Side-chain swaps in a minibinder against a UxaA family hydrolase

The target was a UxaA family hydrolase from Microbacterium sp., and the sequence used may represent a single domain.

Target sequence: MPTHTREDAIELARAGLILLDPTDNCYVVTRDVNAGSVVDVGGDPWTVAVPLTPGHKIARRTIEPGEIVTKLAVPIGVATVPIARFEHIHLHNLTSQYIPTHERGDVPPESE

Starting 80-residue minibinder: SEEEKEALAELLKGLVNIMNYIEKKQGPNVFKNGPAPEEYIEFRKLIDELKKQGKKPEDFTEEQLKKAISYAKKVLAPYI

This is the structural model for those sequences.
Amino acid sequence: MPTHTREDAIELARAGLILLDPTDNCYVVTRDVNAGSVVDVGGDPWTVAVPLTPGHKIARRTIEPGEIVTKLAVPIGVATVPIARFEHIHLHNLTSQYIPTHERGDVPPESE
Amino acid sequence: SEEEKEALAELLKGLVNIMNYIEKKQGPNVFKNGPAPEEYIEFRKLIDELKKQGKKPEDFTEEQLKKAISYAKKVLAPYI
């Protein structure tokens, strides 16, 4: 079997995680997790480094600097440092400054 | 398939958990007053009707699950 065979939605759910789109390189957390706990993710241990609440994102796999992070198949930013699998993705390791302005929503009518 | 339906049910449960958390923190009207109010209304109509029938996500049809998930994703996207 290829290396991608074990991402079972049920196993993710047991760990308090969801994958919003099959192409995303992040998971979304669905419940509170405490720093220091060890969560089993389909036989792969996640040692929680920081407390997280529902809606936060963690890396699905290693993400290299310069890689785009996607959520619901939409770019949300570019990694600024290496991000390890399960590491919290947030402003300390992700920048949105490379996302084109039109992807962020409103364009004033008179300027276009 | 039944395996695909189980996966959809678990996805929906996760989305609902996130919605519940945000409502708890920001109030019961957060999504009605948000950027996707029509999607939230449709989500609630669907979920509330199925719950009146005594159904949980594992009892939904694949079509019902896909519809609920579609609405939930649109409602949640600006918040997560």
């Amino acid at each position: 079997m290829p290396t991608h065979t074990r991402e079972d939605a049920i196993e993710l759910a047991r760990a308090g995680l969801i994958l919003l789109d099959p192409t995303d390189n992040c998971y979304v957390v669905t419940r509170d997790v405490n720093a220091g706990s060890v969560v089993d993710v389909g036989g792969d241990p996640w040692t929680v480094a920081v407390p997280l609440t529902p809606g936060h994102k963690i890396a699905r796999r290693t993400i290299e600097p310069g890689e785009i992070v996607t959520k619901l198949a939409v770019p949300i930013g570019v990694a600024t440092v290496p991000i390890a699998r399960f590491e919290h993705i947030h402003l300390h390791n992700l920048t949105s400054q490379y996302i084109p302005t039109h992807e962020r929503g409103d364009v004033p009518p008179e300027s276009e | 398939s039944e395996e695909e339906k189980e996966a959809l049910a678990e996805l929906l449960k996760g989305l609902v958990n996130i919605m519940n958390y945000i409502e708890k923190k920001q109030g019961p009207n957060v999504f009605k007053n948000g950027p996707a109010p029509e999607e939230y209304i449709e989500f609630r109509k669907l979920i509330d009707e199925l719950k009146k029938q005594g159904k949980k996500p594992e009892d939904f049809t694949e079509e019902q699950l896909k519809k609920a998930i579609s609405y939930a994703k649109k409602v949640l996207a600006p918040y997560i």

The target site combined nonpolar residues (Ile10, Ala13, Ile18, Leu20, Pro54 and Leu72) with Thr30, Thr53, Gly55 and Lys71. The binder met it with helix 1, helix 3 and its C-terminal residue. All structures and outcomes described here were computed and would need to be confirmed by experiment. Each design was made from, and compared with, the best one so far, called the working design. Swaps always refer to binder residues.

1. Asn17→His + Tyr21→Gln changed two helix 1 residues, the first resting on target Thr30 and the second on target Thr53 and Pro54. The design ranked far worse. His17 hydrogen-bonded to the Thr30 backbone and touched target Arg31, while Gln21 kept only Pro54. Losing the aromatic ring may have outweighed the new bond, although the swaps were not tested separately.

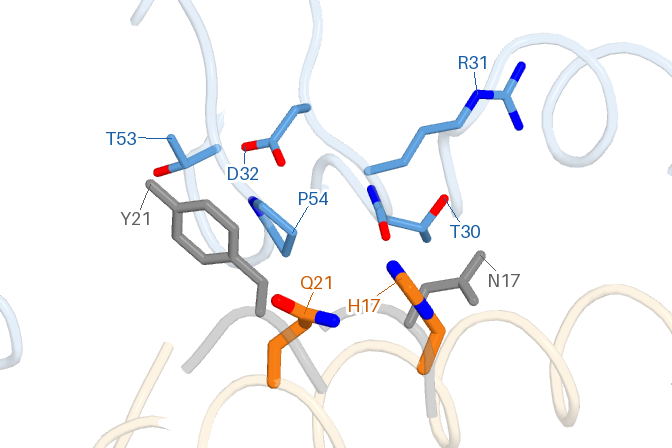
Asn17→His + Tyr21→Gln near target Thr30, Arg31, Thr53 and Pro54, with old side chains gray, new ones orange and target residues blue. Each close-up shows one of several predicted models, with close polar atoms joined by dashes; the text goes by what most predictions agree on, which may be fewer bonds.

2. Ile18→Met + Lys73→Ile replaced a helix 1 contact with target Thr30 and a helix 3 lysine that hydrogen-bonded to the backbone of target Leu20 and lay against Leu72. The pair was predicted to diminish binding greatly. Met18 kept Thr30 and reached target Pro54, and Ile73 retained only Leu72. An isoleucine side chain cannot donate a hydrogen bond, which plausibly contributed.

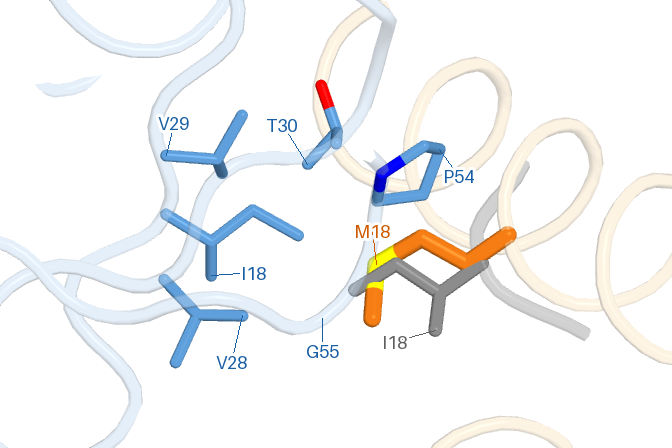
Ile18→Met beside target Val28, Thr30 and Pro54.

3. Lys73→Ile + Ala77→Lys altered the same lysine and a helix 3 alanine whose backbone hydrogen-bonded to target Lys71. This combination ranked far below the working design. Both hydrogen bonds disappeared, and Lys77 only grazed Lys71. Repulsion between these two positive charges may have added to the cost.

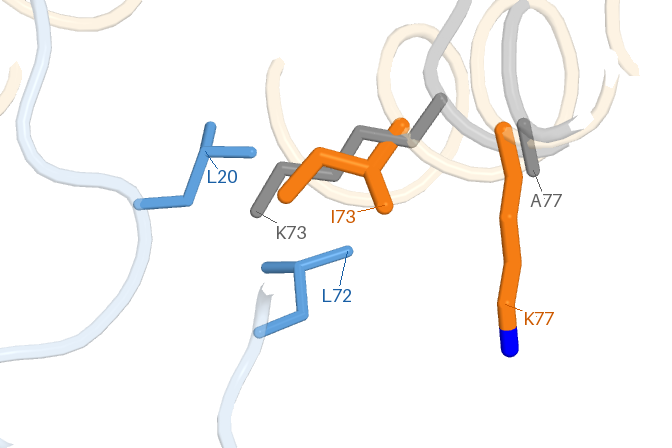
Lys73→Ile + Ala77→Lys with target Leu20 and Leu72.

4. Tyr21→Ser + Ala77→Arg exchanged the ring covering target Thr53 and Pro54 and the alanine bonded to target Lys71. The result ranked worse. Ser21 touched only Pro54, and Arg77 leaned on target Leu72 without the backbone bond. A new hydrogen bond from binder Lys25 to Thr53 may have partly offset these losses.

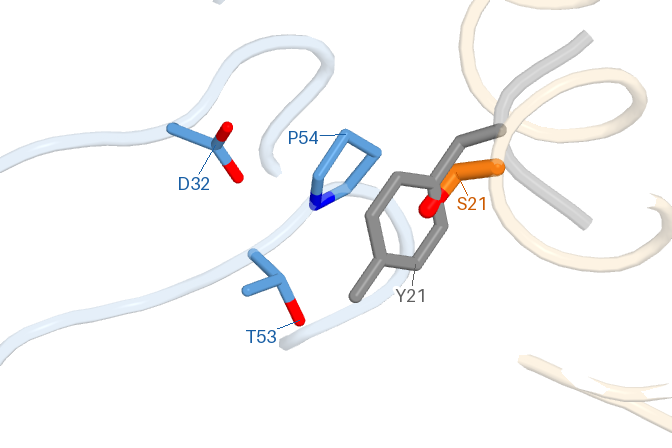
Tyr21→Ser near target Asp32, Thr53 and Pro54.

5. Lys73→Phe + Ile80→Gln changed the lysine bonded to target Leu20 and the terminal isoleucine, which nestled against target Gly55 and Lys71 and made a backbone hydrogen bond to the latter. The swaps were predicted to diminish binding sharply. The binder could not be placed reliably, so its contacts were unknown. Removing a hydrogen-bond donor and a nonpolar contact together may have loosened this end.

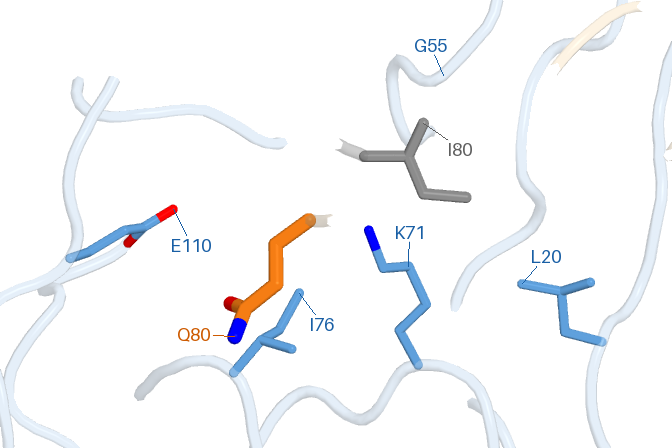
Ile80→Gln with target Leu20, Gly55 and Lys71.

6. Glu6→Leu + Ile80→Tyr involved a helix 1 glutamate lying on target Ile10 and the terminal contact with target Gly55 and Lys71. The design ranked much worse. Leu6 found no stable partner, and Tyr80 held Lys71 but lost Gly55, perhaps because its ring fitted poorly there. Binder Glu10 and Asn17 also slipped off target Ile10 and Thr30, respectively.

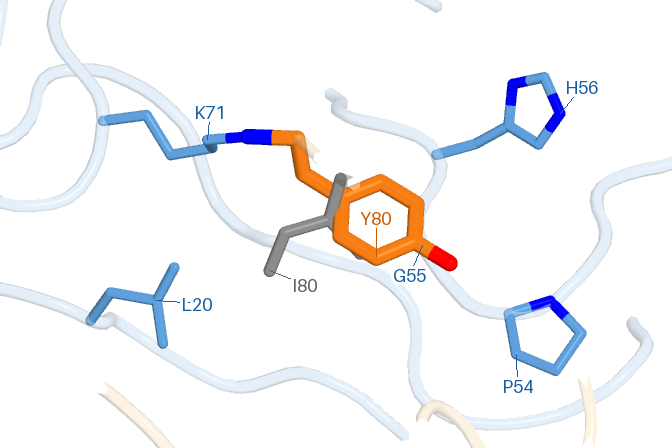
Ile80→Tyr beside target Gly55, His56 and Lys71.

7. Glu10→Ile + Gly14→Ser modified helix 1, where the glutamate touched target Ile10 and Ala13 and the glycine just brushed target Ile18 and Thr30. It ranked far worse. The new isoleucine kept only target Ile10, Ser14 pressed against both of the glycine's neighbours, and binder Asn17 lost Thr30. Even a small side chain at position 14 might hinder the helix's close approach.

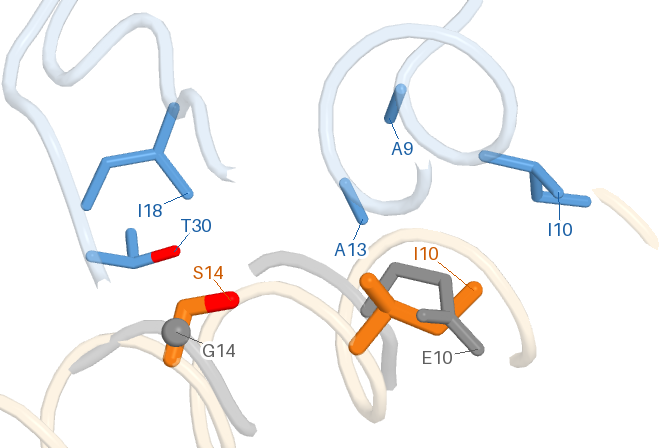
Glu10→Ile + Gly14→Ser facing target Ile10, Ala13, Ile18 and Thr30.

8. Ile18→Met + Tyr21→Trp replaced the helix 1 residues covering target Thr30, Thr53 and Pro54. Together they were predicted to diminish binding substantially. Both new residues preserved those contacts, Met18 added target Val28, and binder Asn17 traded its packing against Thr30 for a bond to that residue's backbone. The contacts did not explain the decline.

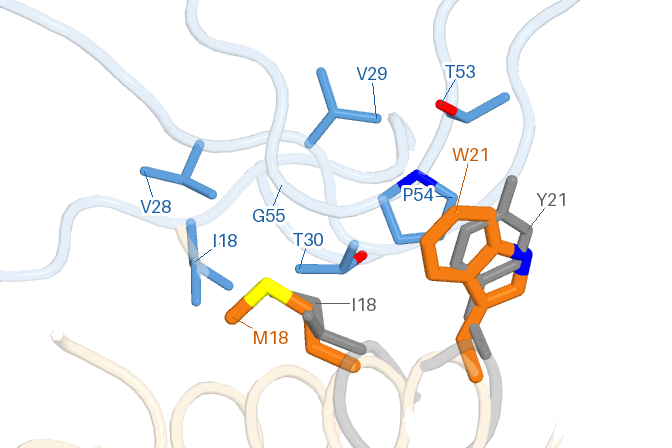
Ile18→Met + Tyr21→Trp with target Val28, Thr30, Thr53 and Pro54.

9. Ile22→Phe + Lys52→Ser changed residues in helices 1 and 2, neither in steady contact with the target. This version ranked better and became the working design. Phe22 lightly touched target Pro54, Ser52 made no lasting contact, and binder Glu10 lost target Ile10. The ring may have supported the edge of the interface, but the contacts offered little explanation and neither swap could be credited alone.

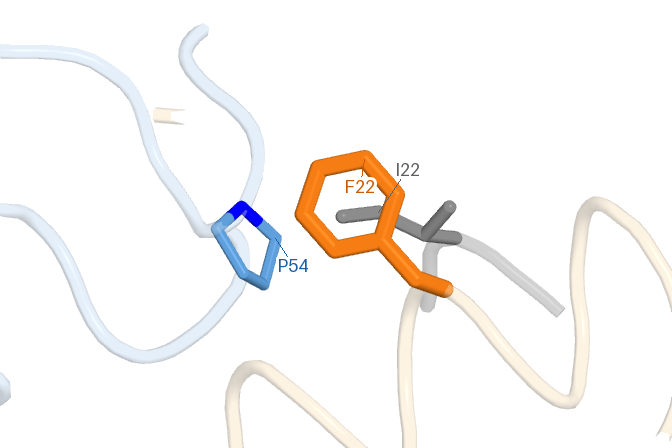
Ile22→Phe near target Pro54.

10. Gly14→His + Tyr21→Arg substituted the glycine close to target Ile18 and Thr30 and the tyrosine on target Thr53 and Pro54. The design ranked far worse. No dependable arrangement of the complex emerged. Crowding at position 14 and loss of the tyrosine's fit were both plausible causes.

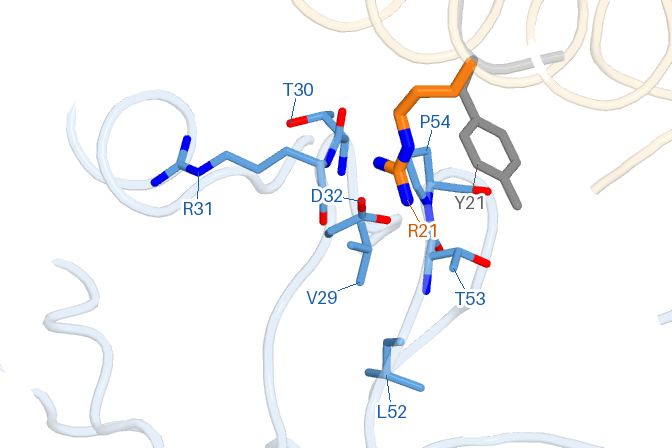
Tyr21→Arg, laid onto the earlier design's pose, near target Asp32, Thr53 and Pro54.

11. Glu10→Ala + Gln26→Tyr altered two helix 1 residues, the glutamate now touching only target Ala13 and the glutamine lacking a steady partner. The pair was predicted to boost binding, and both swaps were carried forward. Ala10 settled against target Ile10, while Tyr26 made no stable target contact. A small, uncharged residue may suit this nonpolar patch better than glutamate, though an indirect effect of Tyr26 remained possible.

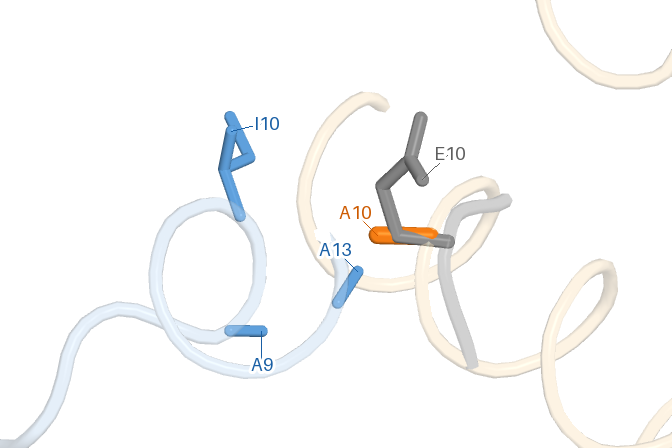
Glu10→Ala opposite target Ala9, Ile10 and Ala13.

12. Ile18→Ser + Ile80→Trp exchanged the isoleucine on target Thr30 and the one that touched target Gly55 and bonded to Lys71. Against the updated working design, this ranked much worse. The binder's position was uncertain. Serine probably supplied too little nonpolar surface, and tryptophan may have been too bulky for the terminal site.

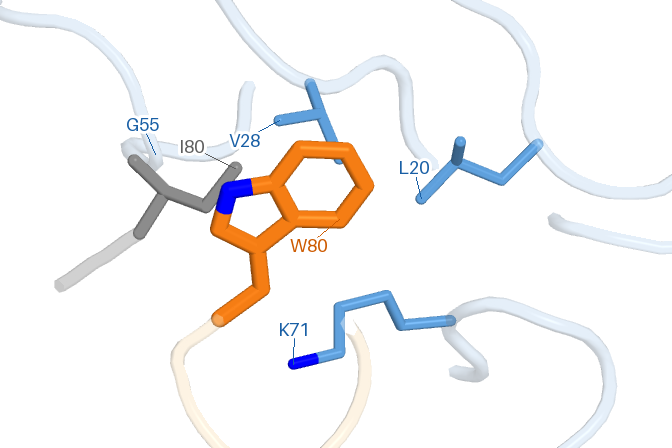
Ile80→Trp with target Leu20, Val28, Gly55 and Lys71.

13. Ala10→Ile + Ile18→Phe enlarged the helix 1 residues contacting target Ile10 and Thr30, respectively. These swaps were predicted to diminish binding markedly. The modelled complex was too uncertain for contacts to be assigned. Added bulk at either point might have kept the helix from seating, consistent with designs 2, 7 and 8.

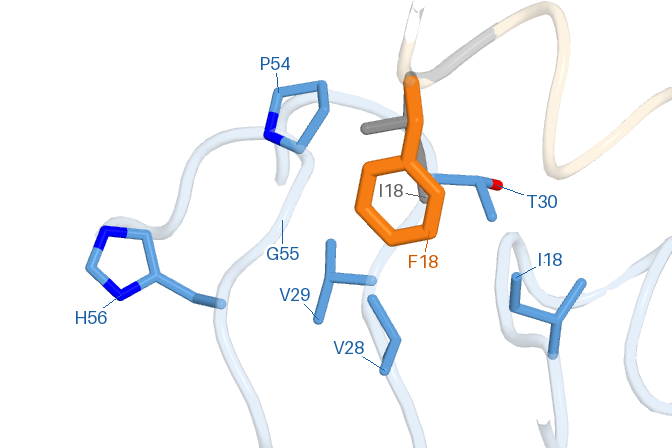
Ile18→Phe, superimposed on the earlier design's pose, near target Val28, Thr30 and Pro54.

14. Ala7→Leu + Leu11→Ile changed a helix 1 alanine that skimmed target Ala9 and a leucine resting on target Ile18. The design ranked worse. Leu7 reached target Arg6, Ala9 and Ile10, Ile11 kept the leucine's partner, and binder Glu4 and Glu6 formed salt bridges with target Arg6 and Arg14, respectively. However, binder Ala10 and Asn17 lost their contacts, suggesting that gains near the helix's start disturbed its fit farther along.

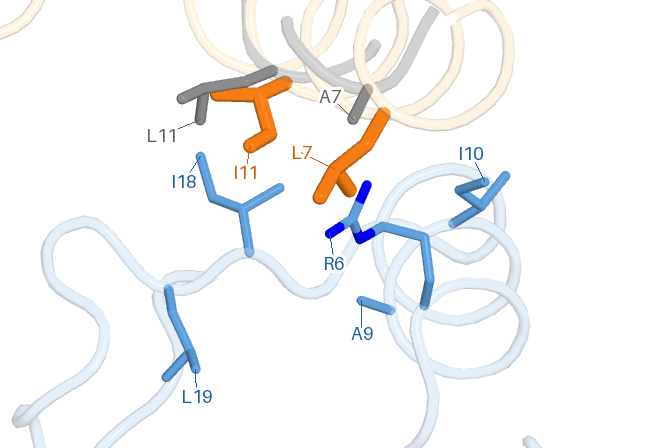
Ala7→Leu + Leu11→Ile beside target Arg6, Ala9, Ile10 and Ile18.

15. Tyr21→Pro + Ile80→Val replaced the ring on target Thr53 and Pro54 and shortened the residue at target Gly55 and Lys71. It ranked far below the working design, and no trustworthy binding geometry was obtained. Proline both removed the ring and probably distorted helix 1, so the effect of the milder valine swap could not be judged.

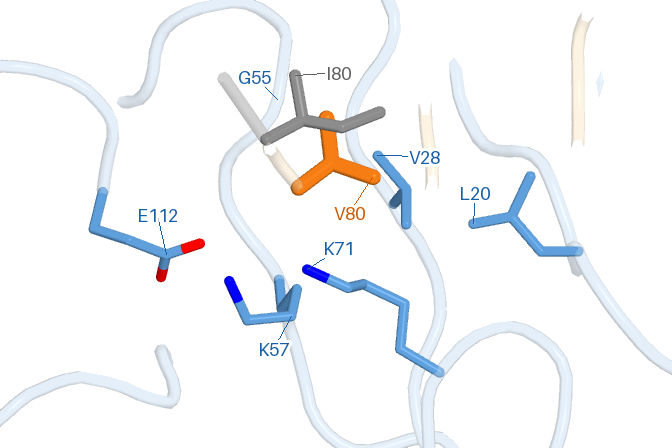
Ile80→Val near target Leu20, Gly55, Lys57 and Lys71.

16. Glu6→Pro + Ala77→Tyr changed the glutamate on target Ile10 and the alanine whose backbone bonded to target Lys71. The ranking was essentially unchanged, and the working design was retained. Pro6 scarcely reached Ile10, whereas Tyr77 preserved the backbone bond and lay against target Lys71 and Leu72. A loss and a gain may have cancelled, or both swaps may have been nearly neutral.

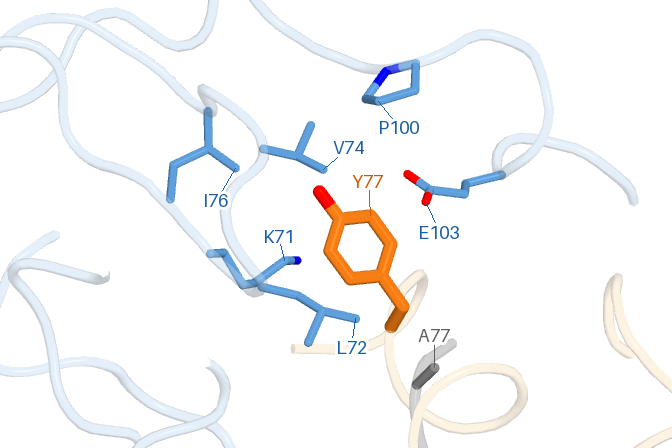
Ala77→Tyr with target Lys71, Leu72 and Val74.

The best overall was design 11, carrying Glu10→Ala + Ile22→Phe + Gln26→Tyr + Lys52→Ser. It ranked far better than the starting binder, and its interface was predicted with confidence.

Final sequence: SEEEKEALAALLKGLVNIMNYFEKKYGPNVFKNGPAPEEYIEFRKLIDELKSQGKKPEDFTEEQLKKAISYAKKVLAPYI

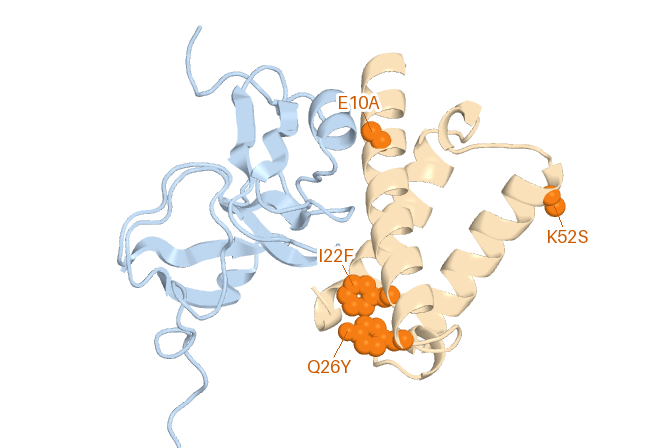
The final complex, with the target pale blue, the binder pale orange and side chains differing from the start as orange spheres.

The predictions favored a binder that preserved two contact regions. In helix 1, Glu6 and Ala10 met target Ile10, the aliphatic Leu11 and Leu15 covered target Ile18, Asn17 and Ile18 lay on target Thr30, and the Tyr21 ring spanned target Thr53 and Pro54. At the other end, binder Lys73 supplied a hydrogen bond to the target Leu20 backbone, the backbones of residues 77 and 80 bonded to target Lys71, and the branched, nonpolar Ile80 fitted against target Gly55. Gains accompanied a small residue at position 10 and swaps outside the main contacts, including aromatics at 22 and 26.

Because all swaps came in pairs, preferences at single positions remained inferences. The predictions disfavored designs that replaced binder Gly14, Ile18, Tyr21, Lys73 or Ile80, put isoleucine at 10, or placed a positive charge at 77, where tyrosine appeared tolerated. They favored keeping the existing close fit and hydrogen bonds over adding contacts with larger side chains.